# Mutating a minibinder against a MerR family regulator

The target is a bacterial transcriptional regulator of the MerR family, possibly a single domain of the full protein. The binder is an 84-residue minibinder.

Target sequence: MRIGELSKKTGLSVDALRFYEKSGLIKGPSRTEAGYREYSEEAVAALEFISHCRSLDIPIPEIKKLLRVRSGSAKSCREANQVIDEQLDNLRSRIKELKKLEKNLAQLRSVCNQELDPKDCAIIQSLQG

Starting binder sequence: SDDLSEGLSLRDPEEAFDELVRRAGLSGDASDAEFDQFYDAVMDAAAELARRRRAGGRLPDDRRARRELLSRRARELLAERRSQ

The two are predicted to dock like this:
């Protein structure tokens, strides 16, 4: 499969695919006689797995651990469990931060009187300071 | 190496790299040699900045500012290598 077709199938940019190749996450492509990159079915399957992991916001270093479990190189699912647990903790922290931001914006919005002169706008005054 | 993600605390190193490629004017049609030269410059710049951070230097707290610093340094390295 050529890199352009793989890009459409995975939803990853060509540059991101080449980044993964250079980073060692996937096996490098073979070349056609014309010099085009051609990816094996094994590389395609690995990229689809990586794409699914990225859709769950799993960092690339952690995907390396998951690839070892997928390939059978790991002794147990412990590494996969650890990756998911760490990602859950990260997501919970981001949700807490986003909830704090939501409360701050709601408070800011609640103090604004839309009939004021723009120079007296409470939202603008708060953001300046 | 994990200098992009761990050393520079860039959450999405593949997206950061993709943005740097676009800013440099390298499209997805760049030759393999051009891509490899740019990739190597980015990774060398990341390693250099990560070493400065470990040596007590400070990087910007903002993730966008760290990407900008990486982009600037990578372009400097690439320009130096092309002039040699």
């Amino acid at each position: 499969m050529r890199i352009g077709e793989l890009s459409k199938k995975t939803g990853l940019s060509v540059d991101a695919l080449r980044f993964y190749e250079k980073s060692g996450l996937i096996k490098g492509p073979s070349r056609t006689e014309a010099g085009y990159r051609e990816y094996s079915e094994e590389a395609v399957a690995a990229l689809e797995f990586i794409s699914h992991c990225r859709s769950l916001d799993i960092p690339i270093p952690e995907i390396k651990k998951l690839l070892r479990v997928r390939s059978g190189s790991a002794k147990s699912c412990r590494e996969a469990n650890q990756v998911i647990d760490e990602q859950l903790d990260n997501l919970r922290s981001r949700i807490k931060e986003l909830k704090k931001l939501e409360k701050n914006l709601a408070q800011l919005r609640s103090v604004c009187n839309q009939e004021l002169d723009p120079k007296d706008c409470a939202i603008i005054q708060s953001l300046q300071g | 190496s994990d200098d992009l993600s761990e050393g520079l605390s860039l959450r999405d190193p593949e997206e950061a790299f993709d943005e740097l490629v676009r800013r440099a004017g390298l499209s997805g049609d760049a030759s393999d040699a051009e891509f490899d030269q740019f990739y190597d410059a980015v990774m060398d710049a990341a390693a250099e900045l990560a070493r400065r951070r470990r040596a007590g230097g400070r990087l910007p707290d903002d993730r966008r500012a760290r990407r900008e610093l990486l982009s600037r340094r990578a372009r400097e390295l690439l320009a130096e290598r092309r002039s040699q």

The site on the target is largely helical. Aromatic Phe19 and Tyr20 lie among charged residues, including Asp15, Arg18, Lys22 and Arg54, with a loop around Asp57 and Pro59 alongside. The starting binder meets this surface mainly through its first two helices.

All structures and binding effects described here are model predictions, not experimental findings. Each trial mutates the template, the best binder so far, and is compared with it. Mutations come in pairs, so an outcome can rarely be assigned to just one.

## Trial 1: D12L + F35I

In the binder's first helix, Asp12 forms a salt bridge with target Arg54 and lies near the like-charged Asp57. Phe35, in the second helix, packs against target Arg18.

Replacing them with leucine and isoleucine gives a large predicted loss, and no reliable binding arrangement emerges. Leucine cannot form the salt bridge, and isoleucine lacks a flat ring to lay against arginine, so either could be responsible.

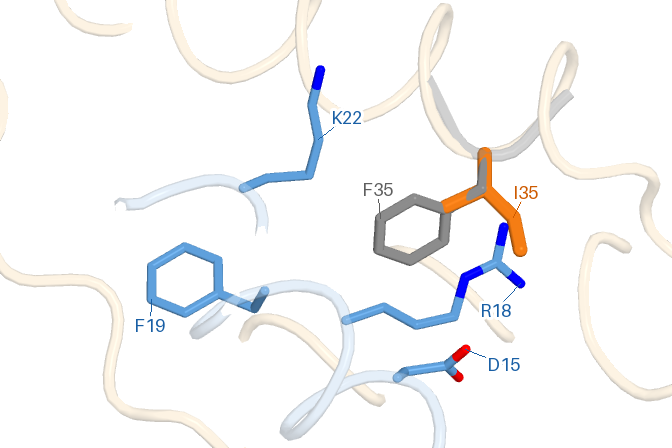
F35I near target Arg18 and Phe19, with the variant overlaid on the earlier pose, the old side chain in gray, the new in orange and target residues in blue. Here and below, any dashes link polar atoms that lie close in one sampled model; the text goes by what most predictions agree on, which may be fewer bonds.

## Trial 2: F17Y + Y39K

Binder Phe17, in the first helix, and Tyr39, in the second, both rest on target Phe19. Tyr39 also touches target Lys22 and hydrogen bonds to Ser23.

The variant ranks far lower, and its position on the target is uncertain. Lysine is the likelier problem, since it would trade an aromatic ring for a positive charge beside target Lys22, but the hydroxyl added at position 17 may also matter.

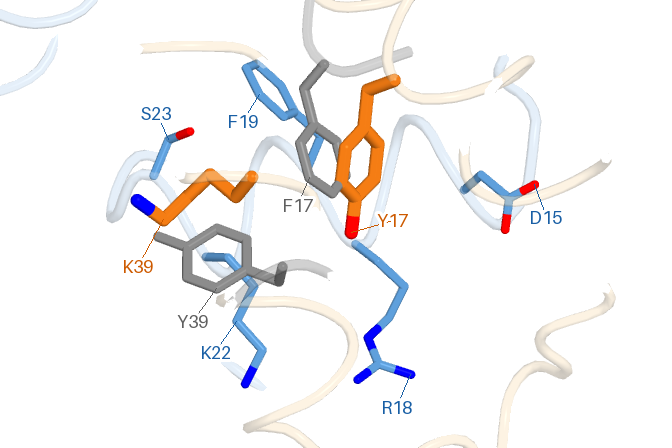
Y39K and F17Y with target Phe19, Lys22 and Ser23.

## Trial 3: E14S + F35K

Glu14, in the binder's first helix, lies against target Phe19 and Tyr20, hydrogen bonds to Tyr20 and forms a salt bridge with Arg54. Binder Phe35 covers target Arg18.

Predicted affinity decreases sharply, with no dependable pose. Serine is probably too short to replace glutamate, and it is uncharged, while lysine would face a positive arginine. The starting design remains the template.

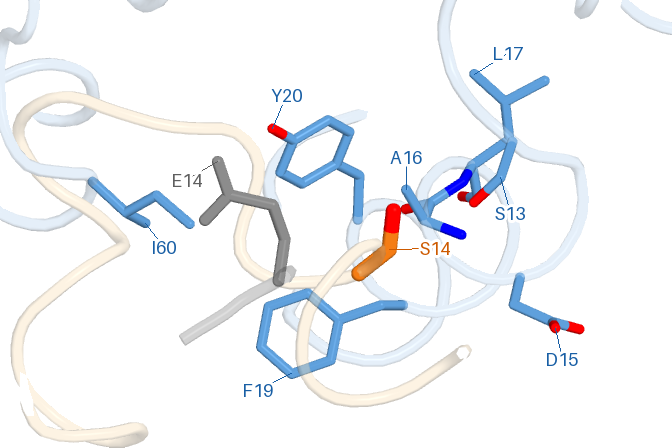
E14S near target Phe19 and Tyr20, with the variant overlaid on the earlier pose.

## Trial 4: E6R + L8F

Both mutations fall in the binder's N-terminal loop. Glu6 only grazes target Pro61, and Leu8 has no consistent contact.

This pair comes out far ahead in the prediction. The new side chains touch little: Arg6 brushes target Asn90, and Phe8 brushes Pro59. However, the binder shifts, bringing its Ser9 against target Asp57 and its Leu10 against Tyr20 and Leu25. Binder Asp2 and Leu4 lose their packing, and Arg11 loses its salt bridge with target Asp57.

The benefit is probably indirect, with Leu10 settling into a hydrophobic pocket. The variant becomes the template.

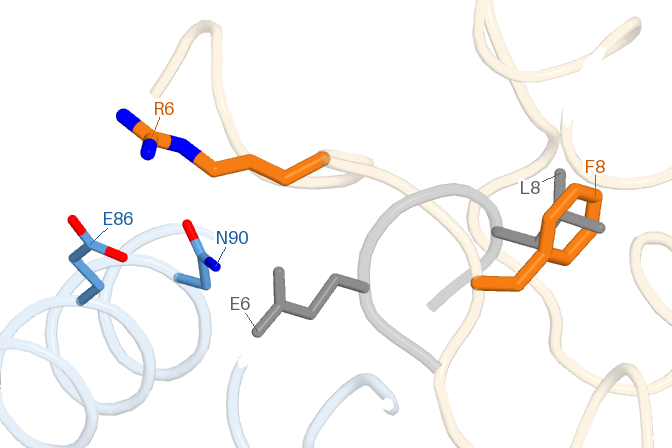
E6R and L8F with target Glu86 and Asn90, the old binder overlaid on the new pose.

## Trial 5: R6T + V21K

Binder Arg6 lightly touches target Asn90, and Val21, in the first helix, just reaches target Asp15.

The mutations are predicted to weaken binding. Lys21 makes a salt bridge with target Asp15, but Thr6 has no steady partner. Elsewhere, binder Leu10 loses its backbone hydrogen bond to target Ile58, and Glu15 its salt bridge with Arg54. One new charge pair apparently does not repay these losses.

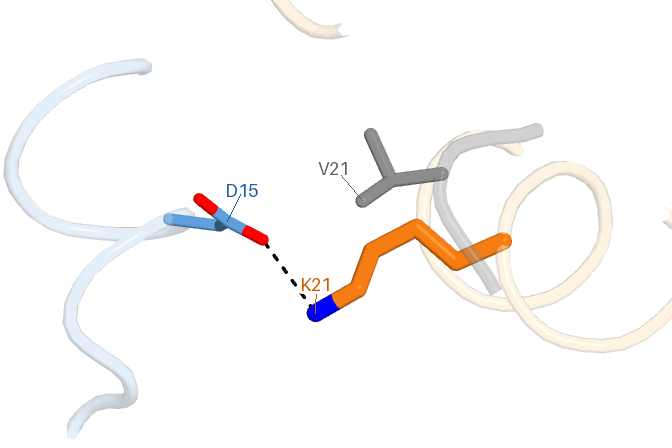
V21K beside target Asp15.

## Trial 6: S9A + L10I

Ser9, in the binder's loop, packs on target Asp57. Leu10, starting the first helix, sits among target Tyr20, Leu25, Arg54, Ile60 and Ile63, and its backbone hydrogen bonds to that of Ile58.

The result is a large predicted loss. The binder moves, and neither new residue keeps steady contact. Removing a hydroxyl and moving a side-chain branch closer to the backbone are small changes, but together they seem to unseat this segment.

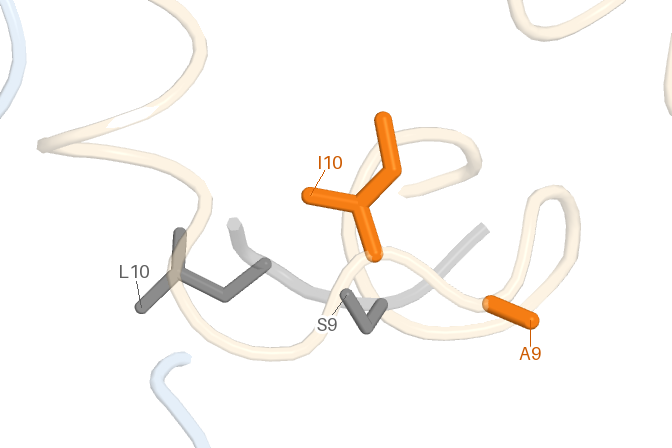
L10I and S9A, the old binder overlaid on the new pose, with no target residue near enough to draw.

## Trial 7: L10I + F35L

Binder Leu10 occupies the pocket by target Tyr20 and Leu25, while Phe35 now packs on target Arg18, Phe19 and Lys22.

The variant ranks lower. Ile10 keeps the backbone hydrogen bond and most of the pocket but misses target Leu25, and Leu35 no longer reaches Phe19. Binder Tyr39 also loses its hydrogen bond to target Ser23. Slightly poorer fits at both positions may explain the decline. Since isoleucine can occupy the pocket, S9A probably contributed in trial 6.

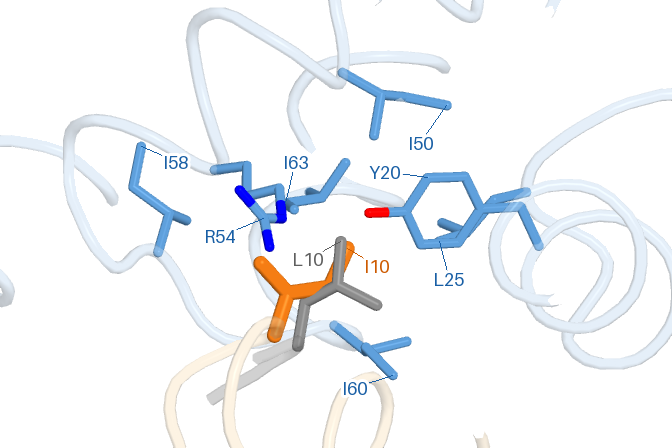
L10I among target Tyr20, Leu25, Arg54, Ile60 and Ile63.

## Trial 8: F35W + D36Q

In the binder's second helix, Phe35 spans target Arg18, Phe19 and Lys22, and Asp36 forms a salt bridge with Lys22.

Predicted affinity falls steeply. Trp35 packs only on target Arg18, and Gln36 offers Lys22 a neutral hydrogen bond. The backbone hydrogen bonds from binder Gly28 to target Asp15 and from Ala30 to Arg18 disappear. The larger ring may displace this region just as its charge pairing is removed.

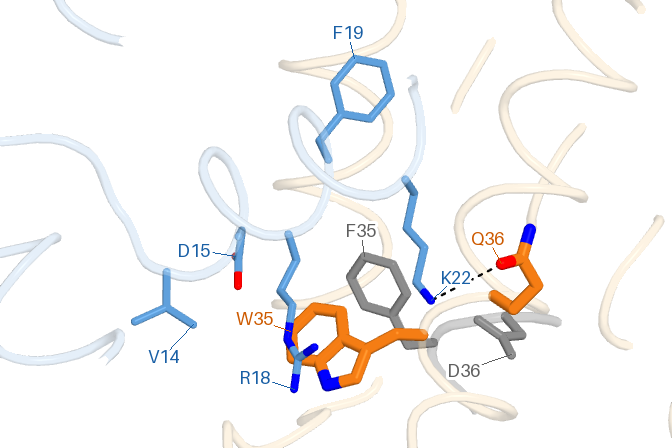
F35W and D36Q with target Arg18, Phe19 and Lys22.

## Trial 9: L10Y + D61E

Binder Leu10 fills the hydrophobic pocket. Asp61, in a later binder loop, forms a salt bridge with target Arg94 while lying near Glu97.

The pair comes out far behind in the prediction. Tyr10 touches only target Ile60 and loses the backbone hydrogen bond, suggesting that it is too bulky for the pocket. Glu61 keeps the negative charge but finds no lasting partner.

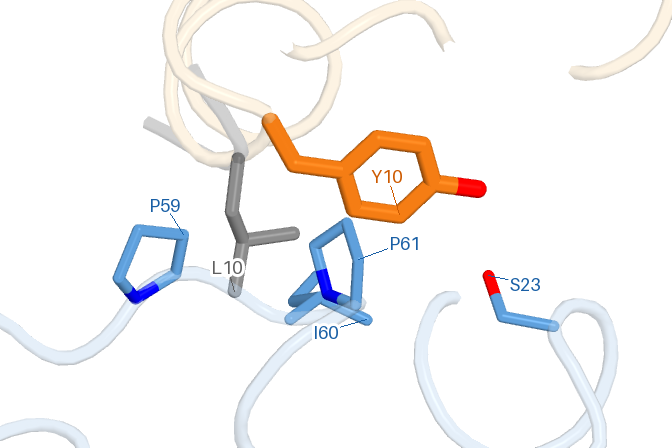
L10Y near target Pro59, Ile60 and Pro61, the old binder overlaid on the new pose.

## Trial 10: V21H + G28H

Binder Val21 skims target Asp15, and Gly28, in the loop between the first two helices, hydrogen bonds to Asp15 through its backbone.

These mutations give a predicted loss. His21 gains a hydrogen bond to target Asp15, but His28 loses the backbone bond and only grazes Asp15 and Arg18. Glycine can adopt backbone angles that strain other residues, which may be what this loop requires.

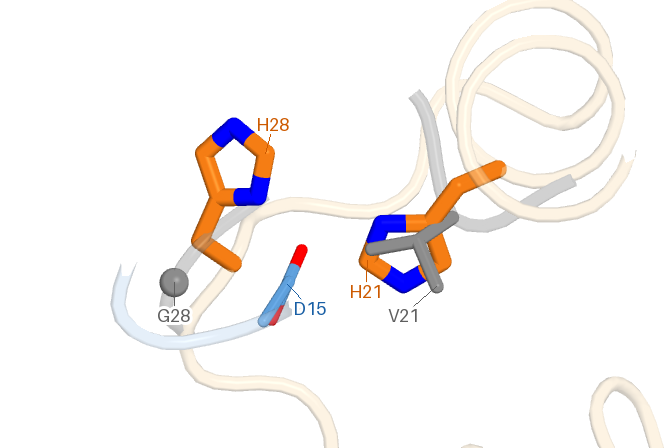
G28H and V21H beside target Asp15.

## Trial 11: E14T + D61V

Binder Glu14 packs on target Phe19, Tyr20 and Arg54, with polar bonds to the latter two. Binder Asp61 pairs with target Arg94.

The variant ranks much lower. Thr14 packs on target Ala16 and Tyr20 but makes neither polar bond, and Val61 has no steady contact. Binder Leu10 and Arg11 also stop packing on target Arg54, so Glu14 may help hold that arginine in place.

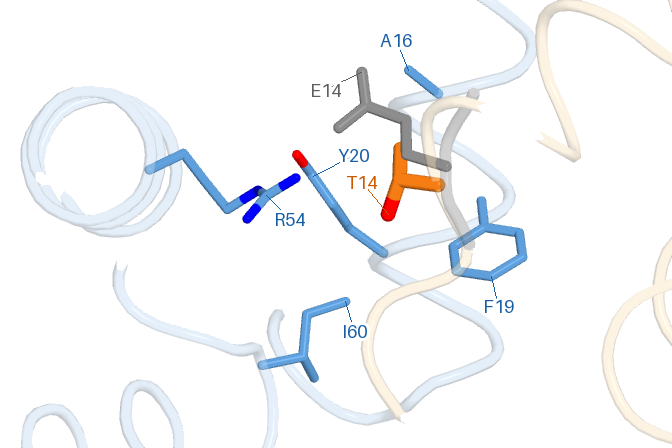
E14T with target Ala16, Phe19, Tyr20 and Arg54.

## Trial 12: F17M + Y39F

Binder Phe17 and Tyr39 share target Phe19. Tyr39 also packs on target Lys22 and Ser23, hydrogen bonding to the serine.

Predicted affinity is essentially unchanged, and the template stays. Met17 and Phe39 preserve the packing, although phenylalanine cannot make the hydrogen bond. Binder Met43 gains contact with target Phe19, while Arg63 loses its salt bridge with Asp57. Nonpolar coverage seems to matter more here than the tyrosine hydroxyl.

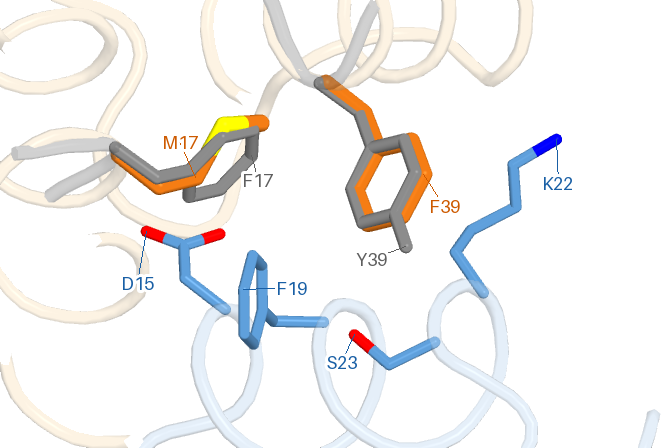
Y39F and F17M with target Phe19, Lys22 and Ser23.

## Trial 13: S9N + R63H

Both binder residues meet target Asp57: Ser9 packs against it, and Arg63, in the third helix, forms a salt bridge.

The changes are predicted to weaken binding greatly. Neither new residue holds a contact, and a restored salt bridge from binder Arg11 to target Asp57 does not compensate. Histidine is shorter than arginine and mostly neutral. Yet trial 12 lost the Arg63 bridge without evident cost, which casts suspicion on replacing Ser9.

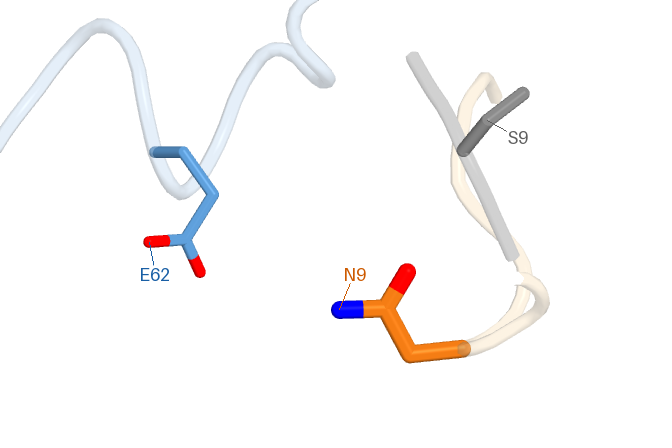
S9N near target Glu62, the old binder overlaid on the new pose.

## Trial 14: S1A + E14D

Ser1, at the binder's tip, has no consistent target contact. Binder Glu14 links target Tyr20 and Arg54.

A large predicted loss follows, and the binder cannot be placed with confidence. Given how little Ser1 does, E14D is the likelier cause. Aspartate keeps the charge but is one carbon shorter, suggesting that this position needs glutamate's reach.

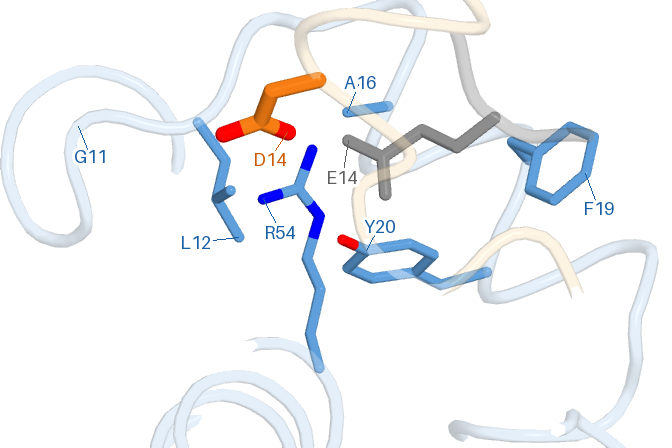
E14D near target Phe19, Tyr20 and Arg54, with the variant overlaid on the earlier pose.

## Trial 15: F8R + F35L

Binder Phe8 makes glancing contact with target Pro59, and Phe35 lies across target Arg18, Phe19 and Lys22.

The variant comes out far behind in the prediction and has no trustworthy pose. F35L was compatible with a defined pose in trial 7, so F8R probably adds to the damage. Phe8 may support the loop's arrangement, though its slight contact does not explain how.

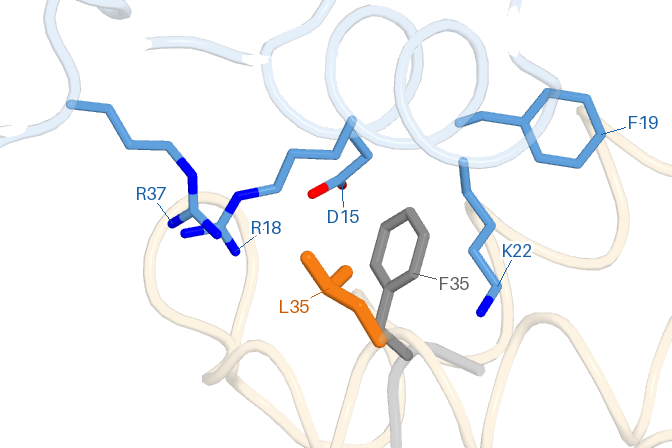
F35L with target Arg18, Phe19 and Lys22.

## Trial 16: S1Y + V21N

Binder Ser1 has no regular partner on the target, and Val21 sits at the fringe of target Asp15.

Predicted affinity decreases. Tyr1 makes no steady contact either, while Asn21 packs on target Asp15, and a few contacts appear elsewhere. These contacts do not explain the decline. Asparagine's low helix propensity is one possibility, although the variants with lysine and histidine here also ranked lower.

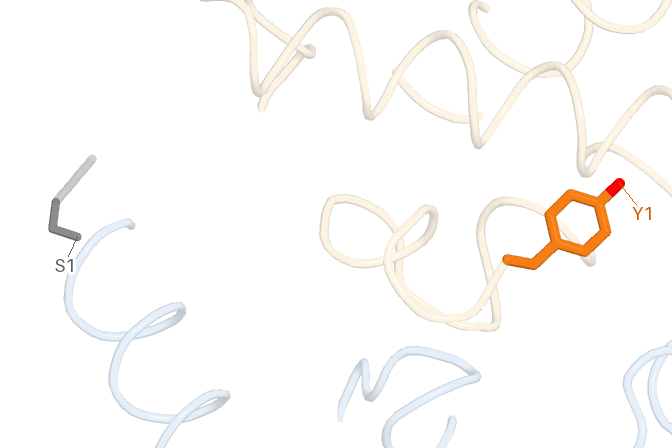
S1Y, the old binder overlaid on the new pose, with no target residue near enough to draw.

## Trial 17: P13T + D18I

In the binder's first helix, Pro13 packs on target Phe19, and Asp18 lies close to the like-charged target Asp15.

The pair yields a predicted gain. Ile18 packs on target Ala16, while Thr13 only brushes Phe19 and Ile60, and binder Phe35 loses contact with Phe19. Exchanging charge repulsion for nonpolar packing is a plausible reason, though P13T may also contribute. This variant becomes the template.

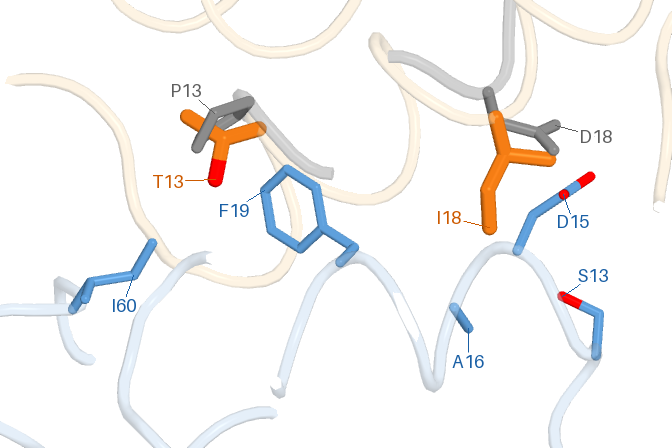
D18I and P13T with target Asp15, Ala16, Phe19 and Ile60.

## The final design

The best design overall carries E6R + L8F + P13T + D18I. It ranks far higher than the starting binder, and its predicted interface is confident.

Final binder sequence: SDDLSRGFSLRDTEEAFIELVRRAGLSGDASDAEFDQFYDAVMDAAAELARRRRAGGRLPDDRRARRELLSRRARELLAERRSQ

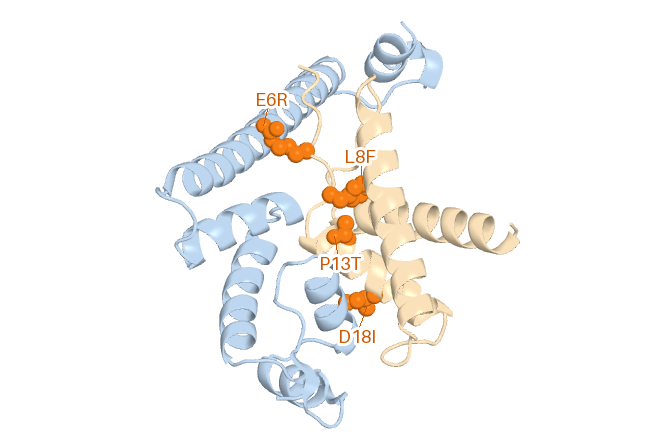
The final complex, with the target in pale blue, the binder in pale orange and side chains differing from the start as orange spheres.

## What this target wants from a binder

The predictions favor leucine at binder position 10, filling the pocket around target Tyr20, Leu25, Ile60 and Ile63, with its backbone bonded to Ile58. Beside it they favor serine at 9 and the loop containing Arg6 and Phe8. Position 14 appears to need glutamate's length and charge to link target Tyr20 and Arg54.

Target Phe19 is best covered by hydrophobic side chains, with phenylalanine or methionine at binder position 17 and tyrosine or phenylalanine at 39. Phenylalanine is preferred at 35, against target Arg18 and Lys22. Binder Asp32 and Asp36 complement those positive charges, and Gly28 bonds to target Asp15 through its backbone. A nonpolar residue at binder position 18 seems preferable to an acid.

With the caution that every mutation was tried in a pair, the predictions argue against a bulky ring at binder position 10, shorter side chains at 14, lysine at 35 or 39, and polar replacements for Val21.